Biochemist: Let's begin with the surface the binder covers on our target, a YbjN domain-containing protein from a Cyclobacteriaceae bacterium. What is there?

Structural biologist: Mostly neighbouring strands, edged by helix and loop residues. Tyr21, Ala27, Ile29 and Leu41 offer greasy or aromatic contact, Lys17, Lys25, Lys58 and Lys86 bring positive charge, and Glu90 and Glu119 bring negative charge. In this document, every structure and every effect on binding is inferred by computation, not observed in an experiment.

Biochemist: Here are the sequences, each numbered sequentially along its chain.
Target: MKVVEIVKAYAESIEAKYSSYDETKAAVIVPIGQHRHQTVLAELRNINGVPYISLTSKISNKEAIKDKDIYERQKNLLFGKLVIEKDYLEIRAYLENTMSHDLIKEVFNEIAAFADIYEKKYTGKDIF
Starting binder, a nanobody: EVQLVESGGGLVQAGGSLRLSCVASGIDFELLEIAWYRQPPGNERDWVATIDVGSTQYADSVKGRFTVSRDNAKNTLYLQMNSLEPEDTATYYCWDWFGEIWGQGTLVTVSS

Folding the sequences together gives this model.
Amino acid sequence: MKVVEIVKAYAESIEAKYSSYDETKAAVIVPIGQHRHQTVLAELRNINGVPYISLTSKISNKEAIKDKDIYERQKNLLFGKLVIEKDYLEIRAYLENTMSHDLIKEVFNEIAAFADIYEKKYTGKDIF
Amino acid sequence: EVQLVESGGGLVQAGGSLRLSCVASGIDFELLEIAWYRQPPGNERDWVATIDVGSTQYADSVKGRFTVSRDNAKNTLYLQMNSLEPEDTATYYCWDWFGEIWGQGTLVTVSS
């Protein structure tokens, strides 16, 4: 599995903009609804000496979180996990080596859609 | 490579206003998720504000006084700072969340 190839395949399938930082990091701007977009970062990670590809989208800075019931939001996710990293609440999933292209699309779609939903719920901001 | 360059810092009297700029290069600006941080003298960096594709978020200490905006045509992120107080004195940085890249910073000094 190659990061840029996975991002390119997904982005082209939804006619979205994408770009890479390098061979280990690439991002796609996922359209969510009218005039809303959510960015998903694909990144090659090393976990205990084993390479994995993660999909991550940012929800909010941890200081902007107003909703205390973060664990209840976790129950809505099939693939993703809520994590705090780099001062942000993020939604992240790891891709399995055997995942089909269709299943990988479902992971991207979950990460993008729920990052958008939770951003509105956790920040209390409704700009739509 | 991706670079962020802040500008617009300076000396301003309390109650005044200042507008900071962060110019990005080396990647499609629309992909960037950029935040403003500040580092008061002798202290750690504090989060100030974030702008992403469709939303903005602010630290409680700056809400109502600071506004972030972006101009994709100029690859520039702005921080409009109003009603400045001496406690806003800091070096202000922009930060690219995806690339984990910091700008060089721009110093803001608010005198009483």
């Amino acid at each position: 599995m190659k990061v840029v190839e996975i991002v390119k395949a997904y982005a082209e399938s939804i006619e979205a903009k994408y770009s890479s930082y390098d061979e280990t990091k690439a991002a796609v701007i996922v359209p969510i609804g009218q005039h809303r977009h959510q960015t998903v970062l694909a990144e090659l990670r090393n976990i205990n000496g084993v390479p994995y590809i993660s999909l991550t989208s940012k929800i909010s800075n941890k200081e902007a979180i107003k909703d205390k019931d973060i664990y209840e939001r976790q129950k809505n996710l099939l693939f993703g996990k809520l994590v705090i990293e780099k001062d942000y609440l993020e939604i992240r999933a790891y891709l399995e080596n055997t995942m089909s292209h269709d299943l990988i699309k479902e992971v991207f779609n979950e990460i993008a859609a729920f990052a958008d939903i939770y951003e509105k719920k956790y920040t209390g901001k409704d700009i739509f | 490579e991706v670079q962020l360059v802040e500008s617009g810092g300076g000396l301003v009297q309390a109650g005044g206003s200042l507008r900071l700029s962060c110019v990005a290069s080396g990647i499609d600006f629309e992909l960037l998720e950029i935040a403003w941080y500040r580092q008061p003298p002798g202290n750690e960096r504090d989060w100030v504000a974030t702008i992403d594709v469709g939303s903005t978020q602010y630290a409680d200490s700056v809400k109502g006084r600071f506004t972030v905006s972006r101009d994709n045509a100029k690859n520039t992120l702005y921080l409009q700072m109003n009603s400045l107080e001496p406690e806003d004195t800091a070096t202000y940085y922009c930060w690219d969340w995806f690339g984990e890249i910091w700008g060089q910073g721009t110093l803001v000094t608010v005198s009483s």
The first step takes the start as the best design so far and makes one replacement in CDR1, alanine 35 to isoleucine. What happens?

Structural biologist: The modelled interaction stays about the same, so the start is kept. Ala35 lies at the edge of target Tyr88, and Ile35 makes fuller contact with it. Elsewhere, however, binder Trp97 loses its hydrogen bond to target Glu90. The extra greasy contact is probably offset by such losses.

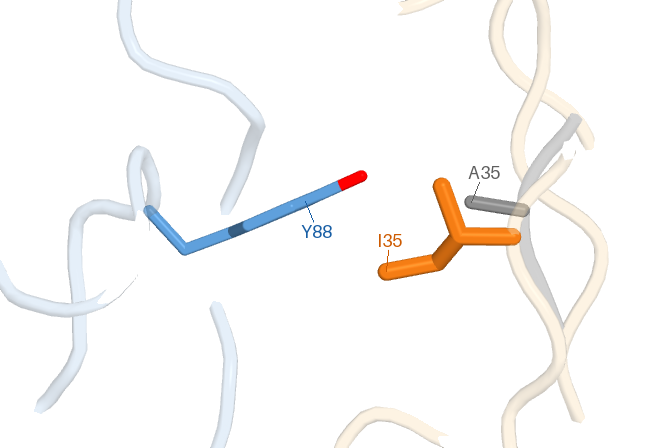
Alanine 35 to isoleucine beside target Tyr88, with the old side chain in gray, the new one in orange and the target residue in blue. Each close-up shows one of several predicted models, with close polar atoms joined by dashes; the description keeps to bonds found in a majority of the models.

Biochemist: Next, in CDR3, aspartate 96 to leucine. Asp96 hydrogen-bonds to target Tyr21.

Structural biologist: The modelled interaction gets much weaker, and the start stands. The model no longer places residue 96 reliably, so there are no new contacts to read. A likely reason is that leucine's side chain cannot form the hydrogen bond that aspartate makes with Tyr21.

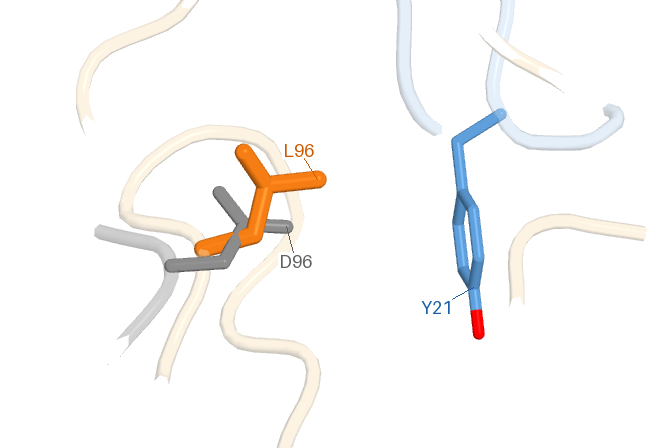
Aspartate 96 to leucine, shown with target Tyr21.

Biochemist: Back to CDR1, then: isoleucine 27 to leucine, also facing Tyr21.

Structural biologist: No real change in the modelled interaction, and the start is kept. Both side chains rest against Tyr21. They are similar in size and equally greasy, which presumably makes them interchangeable here.

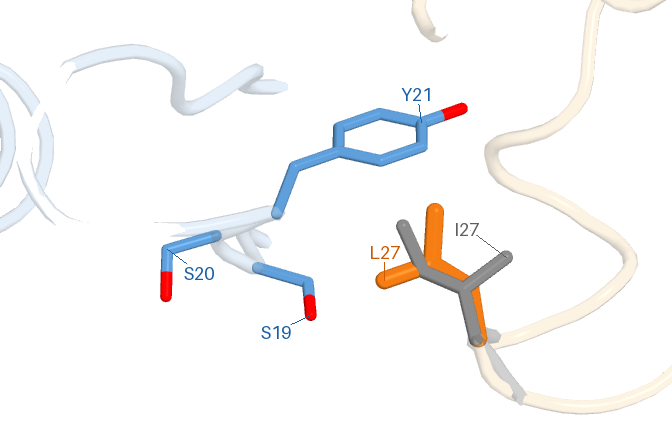
Isoleucine 27 to leucine, shown with target Ser19, Ser20 and Tyr21.

Biochemist: What about a much larger side chain in CDR2, threonine 56 to tryptophan?

Structural biologist: The modelled interaction is again about level, and the start remains the best design so far. Neither Thr56 nor Trp56 has a steady contact with the target, so added size probably buys little. Two contacts disappear elsewhere: Gln57's hydrogen bond to the backbone of Ile59, and Glu100's salt bridge with Lys25.

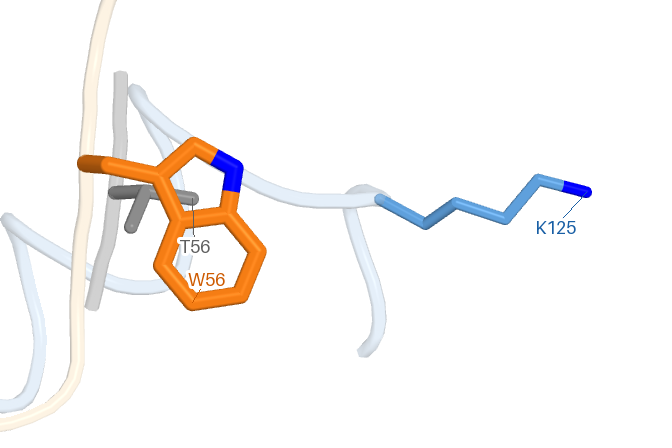
Threonine 56 to tryptophan, shown with target Lys125.

Biochemist: Now tryptophan 97 to glutamate, in CDR3. What does the tryptophan do before the replacement?

Structural biologist: The modelled interaction gets weaker, so the start is kept. Trp97 spreads over target Thr56, Ser57, Lys58, Lys86, Tyr88 and Glu90, and hydrogen-bonds to Glu90. Glu97 has no dependable placement in the model. Glutamate is smaller and charged, so it probably cannot replace that broad aromatic contact.

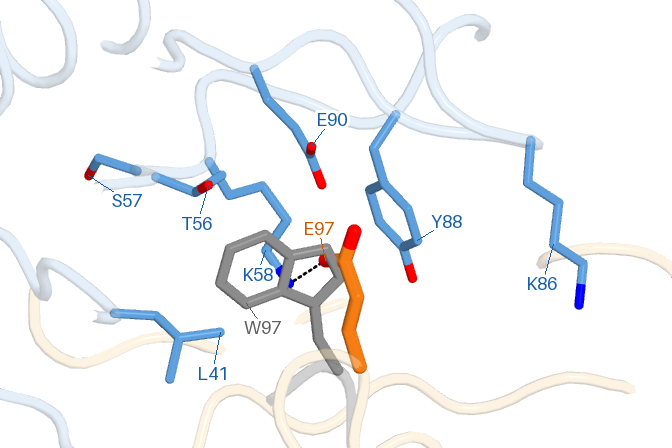
Tryptophan 97 to glutamate, shown with target Leu41, Thr56, Ser57, Lys58, Lys86, Tyr88 and Glu90.

Biochemist: The neighbouring residue is next: phenylalanine 98 to glutamine. Phe98 touches target Tyr21, Ala27, Thr39 and Leu41.

Structural biologist: The modelled interaction gets stronger, and Gln98 is carried forward. It still touches Tyr21 and Leu41, and its backbone keeps a hydrogen bond to Lys25, but contact with Ala27 and Thr39 is lost. Fewer contacts alongside a better prediction is a puzzle that the contacts don't solve.

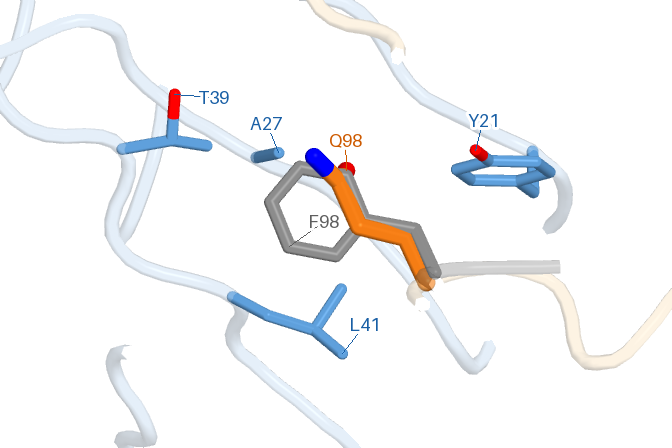
Phenylalanine 98 to glutamine, shown with target Tyr21, Ala27, Thr39 and Leu41.

Biochemist: With Gln98 in place, the next step is valine 53 to proline in CDR2, opposite target His37.

Structural biologist: The modelled interaction holds steady, and the design with Val53 is kept. Pro53 only grazes His37 and Thr39, and binder Trp47 loses its contact with Glu63. Both side chains are small and nonpolar, which may be why so little changes.

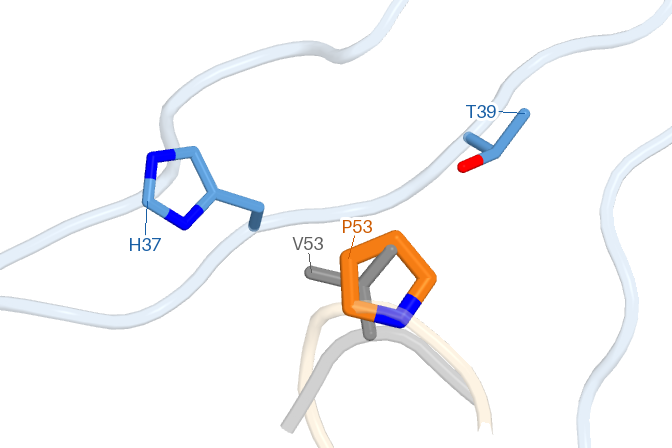
Valine 53 to proline, shown with target His37 and Thr39.

Biochemist: Then two CDR2 replacements together, aspartate 52 to histidine and glutamine 57 to aspartate.

Structural biologist: The modelled interaction gets weaker, and neither is kept. Asp52 had a salt bridge with target Lys58, whereas His52 merely touches that lysine. Gln57 had hydrogen-bonded to the backbone of Ile59 and Asn61, but Asp57 instead forms a salt bridge with Lys125. Losing the charge pairing at Lys58 may contribute, though the pair cannot be separated.

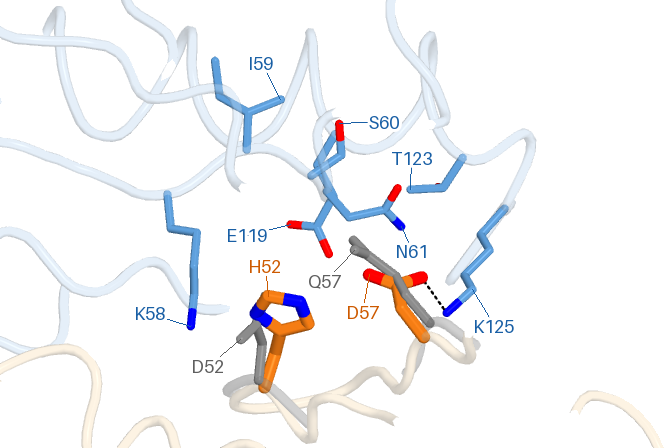
Aspartate 52 to histidine and glutamine 57 to aspartate, shown with target Lys58, Ile59, Ser60, Asn61, Glu119, Thr123 and Lys125.

Biochemist: Four at once now: aspartate 28 to asparagine and glutamate 33 to valine in CDR1, glycine 54 to serine in CDR2, and glutamine 98 to leucine in CDR3.

Structural biologist: The modelled interaction gets stronger, and all four are carried forward. Asn28 gains a backbone hydrogen bond to target Ser19, and Ser54 gains one to the backbone of His37. Val33 gives up glutamate's salt bridge with Lys58 but still touches Lys58 and Thr39. Leu98 regains contact with Ala27 and Thr39 while keeping Tyr21 and Leu41. The added contacts may help, but no single replacement can claim the credit.

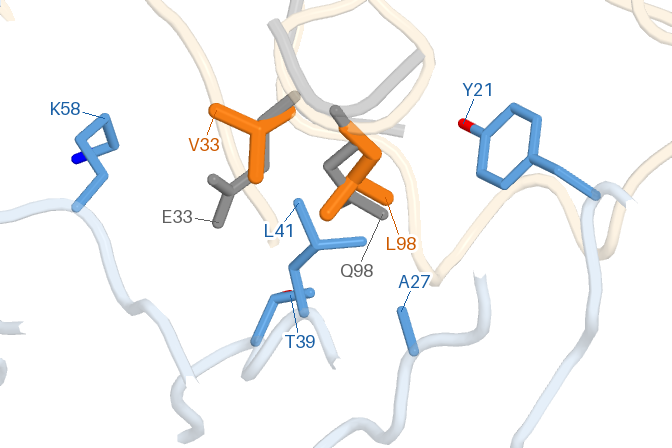
Glutamate 33 to valine and glutamine 98 to leucine, shown with target Tyr21, Ala27, Thr39, Leu41 and Lys58.

Biochemist: Proline 53 returns on this new background, paired with leucine 98 to methionine. Does the company matter?

Structural biologist: This time the modelled interaction gets stronger, and both are carried forward. Pro53 touches target Ile29 as well as His37. Met98 keeps all of Leu98's contacts, including the backbone hydrogen bond to Lys25, probably because both side chains are greasy and similar in size. Which of the two brings the gain is unresolved.

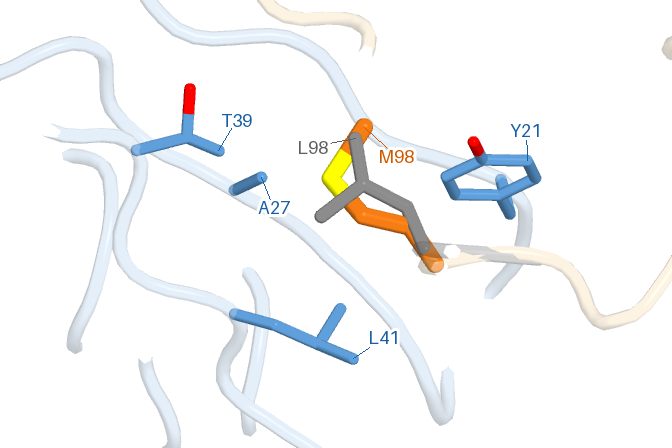
Leucine 98 to methionine, shown with target Tyr21, Ala27, Thr39 and Leu41.

Biochemist: An earlier pair also comes back: aspartate 52 to histidine with glutamine 57 to aspartate.

Structural biologist: The modelled interaction gets much weaker, and the pair is dropped again. The binder's pose shifts. His52 now meets His37 and Asp126, and Asp57 meets Lys125 and Asp126, so new contacts do form. Asp52's salt bridge with Lys58 is gone, however, and that lost charge pairing is a plausible part of the cost.

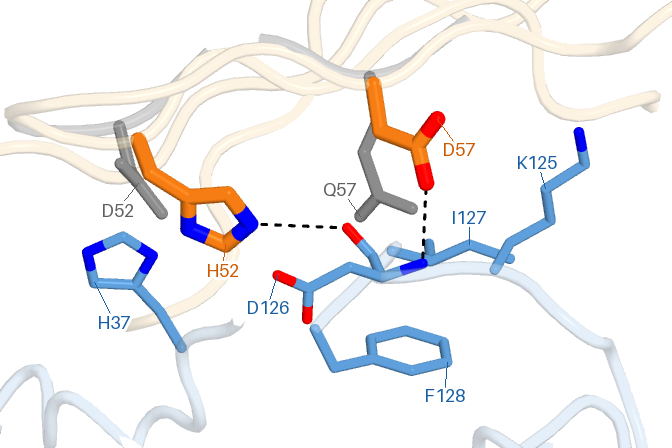
Aspartate 52 to histidine and glutamine 57 to aspartate, with the old binder laid onto the new pose and target His37, Lys125, Asp126, Ile127 and Phe128 drawn.

Biochemist: The next step combines isoleucine 27 to tyrosine and leucine 31 to threonine in CDR1, aspartate 52 to histidine in CDR2, and glycine 99 to serine in CDR3.

Structural biologist: The modelled interaction gets much weaker, so none is kept, and the binder settles in a different pose. Leu31 had covered target Tyr18, Ala27, Val28 and Ile29, but Thr31 touches only Ser19. Tyr27 keeps Tyr21 but loses Ser19, His52 swaps Lys58 for Ile29 and His37, and Ser99 has no steady contact. Threonine's smaller, more polar side chain may cover the greasy patch less well, though the step doesn't isolate it.

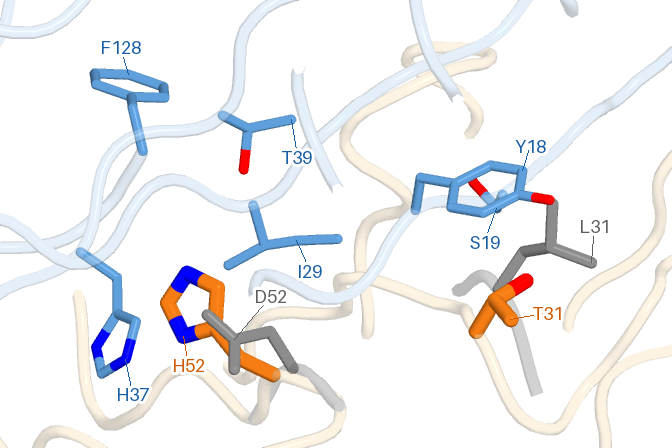
Leucine 31 to threonine and aspartate 52 to histidine, with the old binder laid onto the new pose and target Tyr18, Ser19, Ile29, His37, Thr39 and Phe128 drawn.

Biochemist: And threonine 50 to aspartate, serine 54 to arginine and glutamine 57 to phenylalanine, all in CDR2, with glycine 99 to alanine in CDR3?

Structural biologist: A much weaker modelled interaction, so the best design so far stands. Yet Asp50 gains a salt bridge with target Lys58, and Arg54 gains them with Asp116 and Glu119. Phe57 touches Glu119, Thr123 and Lys125 but loses Gln57's hydrogen bond to the Asn61 backbone, while Ala99 changes little. The contacts don't explain so large a drop. They do show that added salt bridges needn't bring a better prediction.

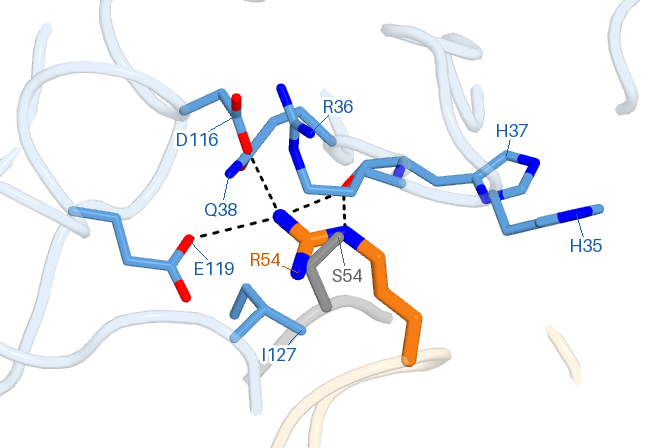
Serine 54 to arginine, shown with target His35, Arg36, His37, Gln38, Asp116, Glu119 and Ile127.

Biochemist: Another four: leucine 31 to arginine and valine 33 to proline in CDR1, with glycine 99 to proline and glutamate 100 to glutamine in CDR3.

Structural biologist: The modelled interaction gets much weaker, and all four are dropped. None of the new residues is placed reliably, so their contacts can't be read. One possible factor is Arg31, which would put a positive charge where leucine met a largely greasy patch, but the four can't be told apart.

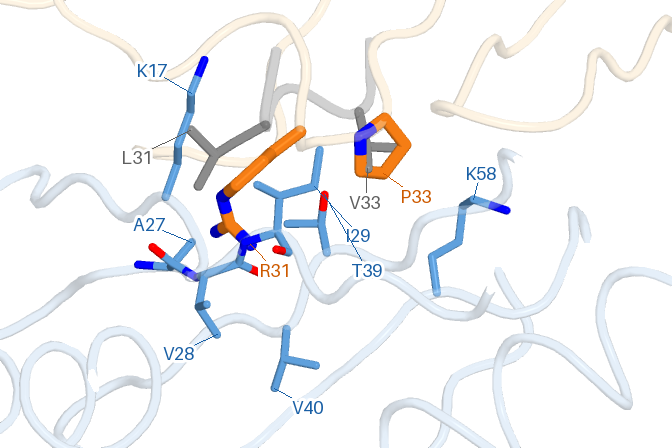
Leucine 31 to arginine and valine 33 to proline, with the variant laid onto the earlier design's pose and target Lys17, Ala27, Val28, Ile29, Thr39, Val40 and Lys58 drawn.

Biochemist: A subtler one, glutamate 30 to aspartate in CDR1. Does the shorter acid still reach target Lys17?

Structural biologist: It does, and the modelled interaction is essentially unchanged, so Glu30 is kept. Both acids form the salt bridge with Lys17, which suggests that the negative charge matters more than the length.

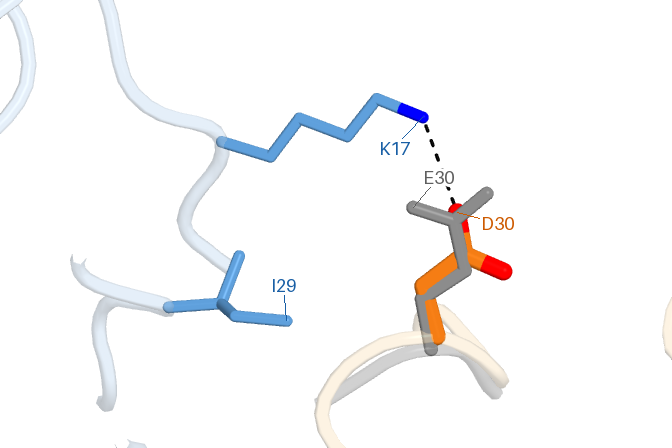
Glutamate 30 to aspartate, shown with target Lys17 and Ile29.

Biochemist: Then asparagine 28 to threonine and leucine 31 to tyrosine in CDR1, serine 54 to aspartate in CDR2, and glycine 99 to methionine in CDR3.

Structural biologist: The modelled interaction gets much weaker, and none is carried forward. Once more the model gives the new residues no trustworthy position. Tyrosine is bulkier and more polar than leucine, so it may suit the patch around Ala27 and Ile29 poorly, but the other three changes could equally be responsible.

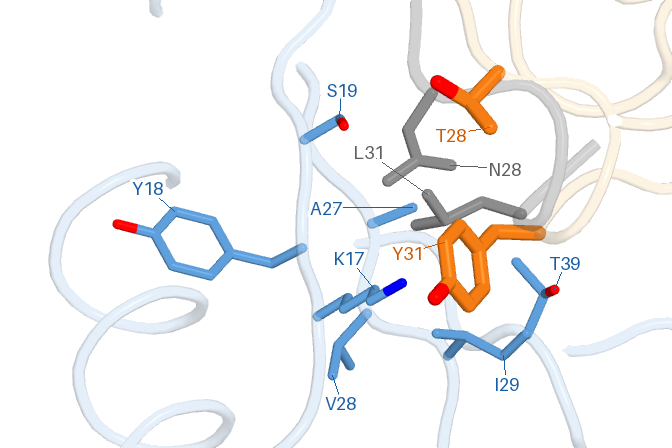
Asparagine 28 to threonine and leucine 31 to tyrosine, with the variant laid onto the earlier design's pose and target Lys17, Tyr18, Ser19, Ala27, Val28, Ile29 and Thr39 drawn.

Biochemist: So which design comes out best overall?

Structural biologist: The one with Asn28, Val33, Pro53, Ser54 and Met98, whose predicted binding is far better than the start's.
Final binder: EVQLVESGGGLVQAGGSLRLSCVASGINFELLVIAWYRQPPGNERDWVATIDPSSTQYADSVKGRFTVSRDNAKNTLYLQMNSLEPEDTATYYCWDWMGEIWGQGTLVTVSS

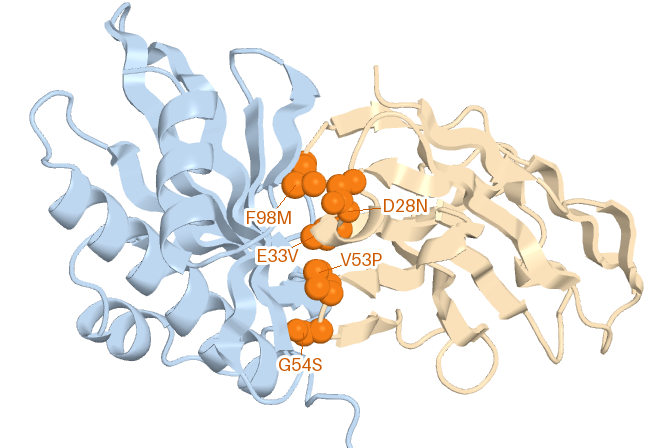
The whole final complex, with the target in pale blue, the binder in pale orange and the side chains that differ from the start as orange spheres.

Biochemist: What does this target want from a binder, then?

Structural biologist: The predictions most clearly favor keeping Asp96, a polar partner for target Tyr21, and Trp97, a broad aromatic surface over Lys58, Tyr88 and Glu90. Each was replaced alone, and each time the prediction worsened. Position 30 wants an acid for Lys17, of either length. Position 27 accepts isoleucine or leucine against Tyr21.

Biochemist: And position 98?

Structural biologist: It is adaptable. Glutamine alone improves on phenylalanine, while leucine and then methionine arrive in improving combinations. An uncharged side chain that reaches Tyr21 and Leu41 seems to suffice, with the backbone bonded to Lys25. Pro53 is neutral alone and part of a gain later, so its value is uncertain.

Biochemist: What is best avoided?

Structural biologist: Replacing Asp52 and Gln57 together, which weakens the prediction on two backgrounds. Keeping Asp52 opposite Lys58 looks prudent. So does keeping Leu31 on its greasy patch and glycine at 99, although their replacements were only ever tried in groups. Extra bulk at 56 or 35 brings no predicted gain, and new charges at 50 and 54 come only in combinations that fare much worse.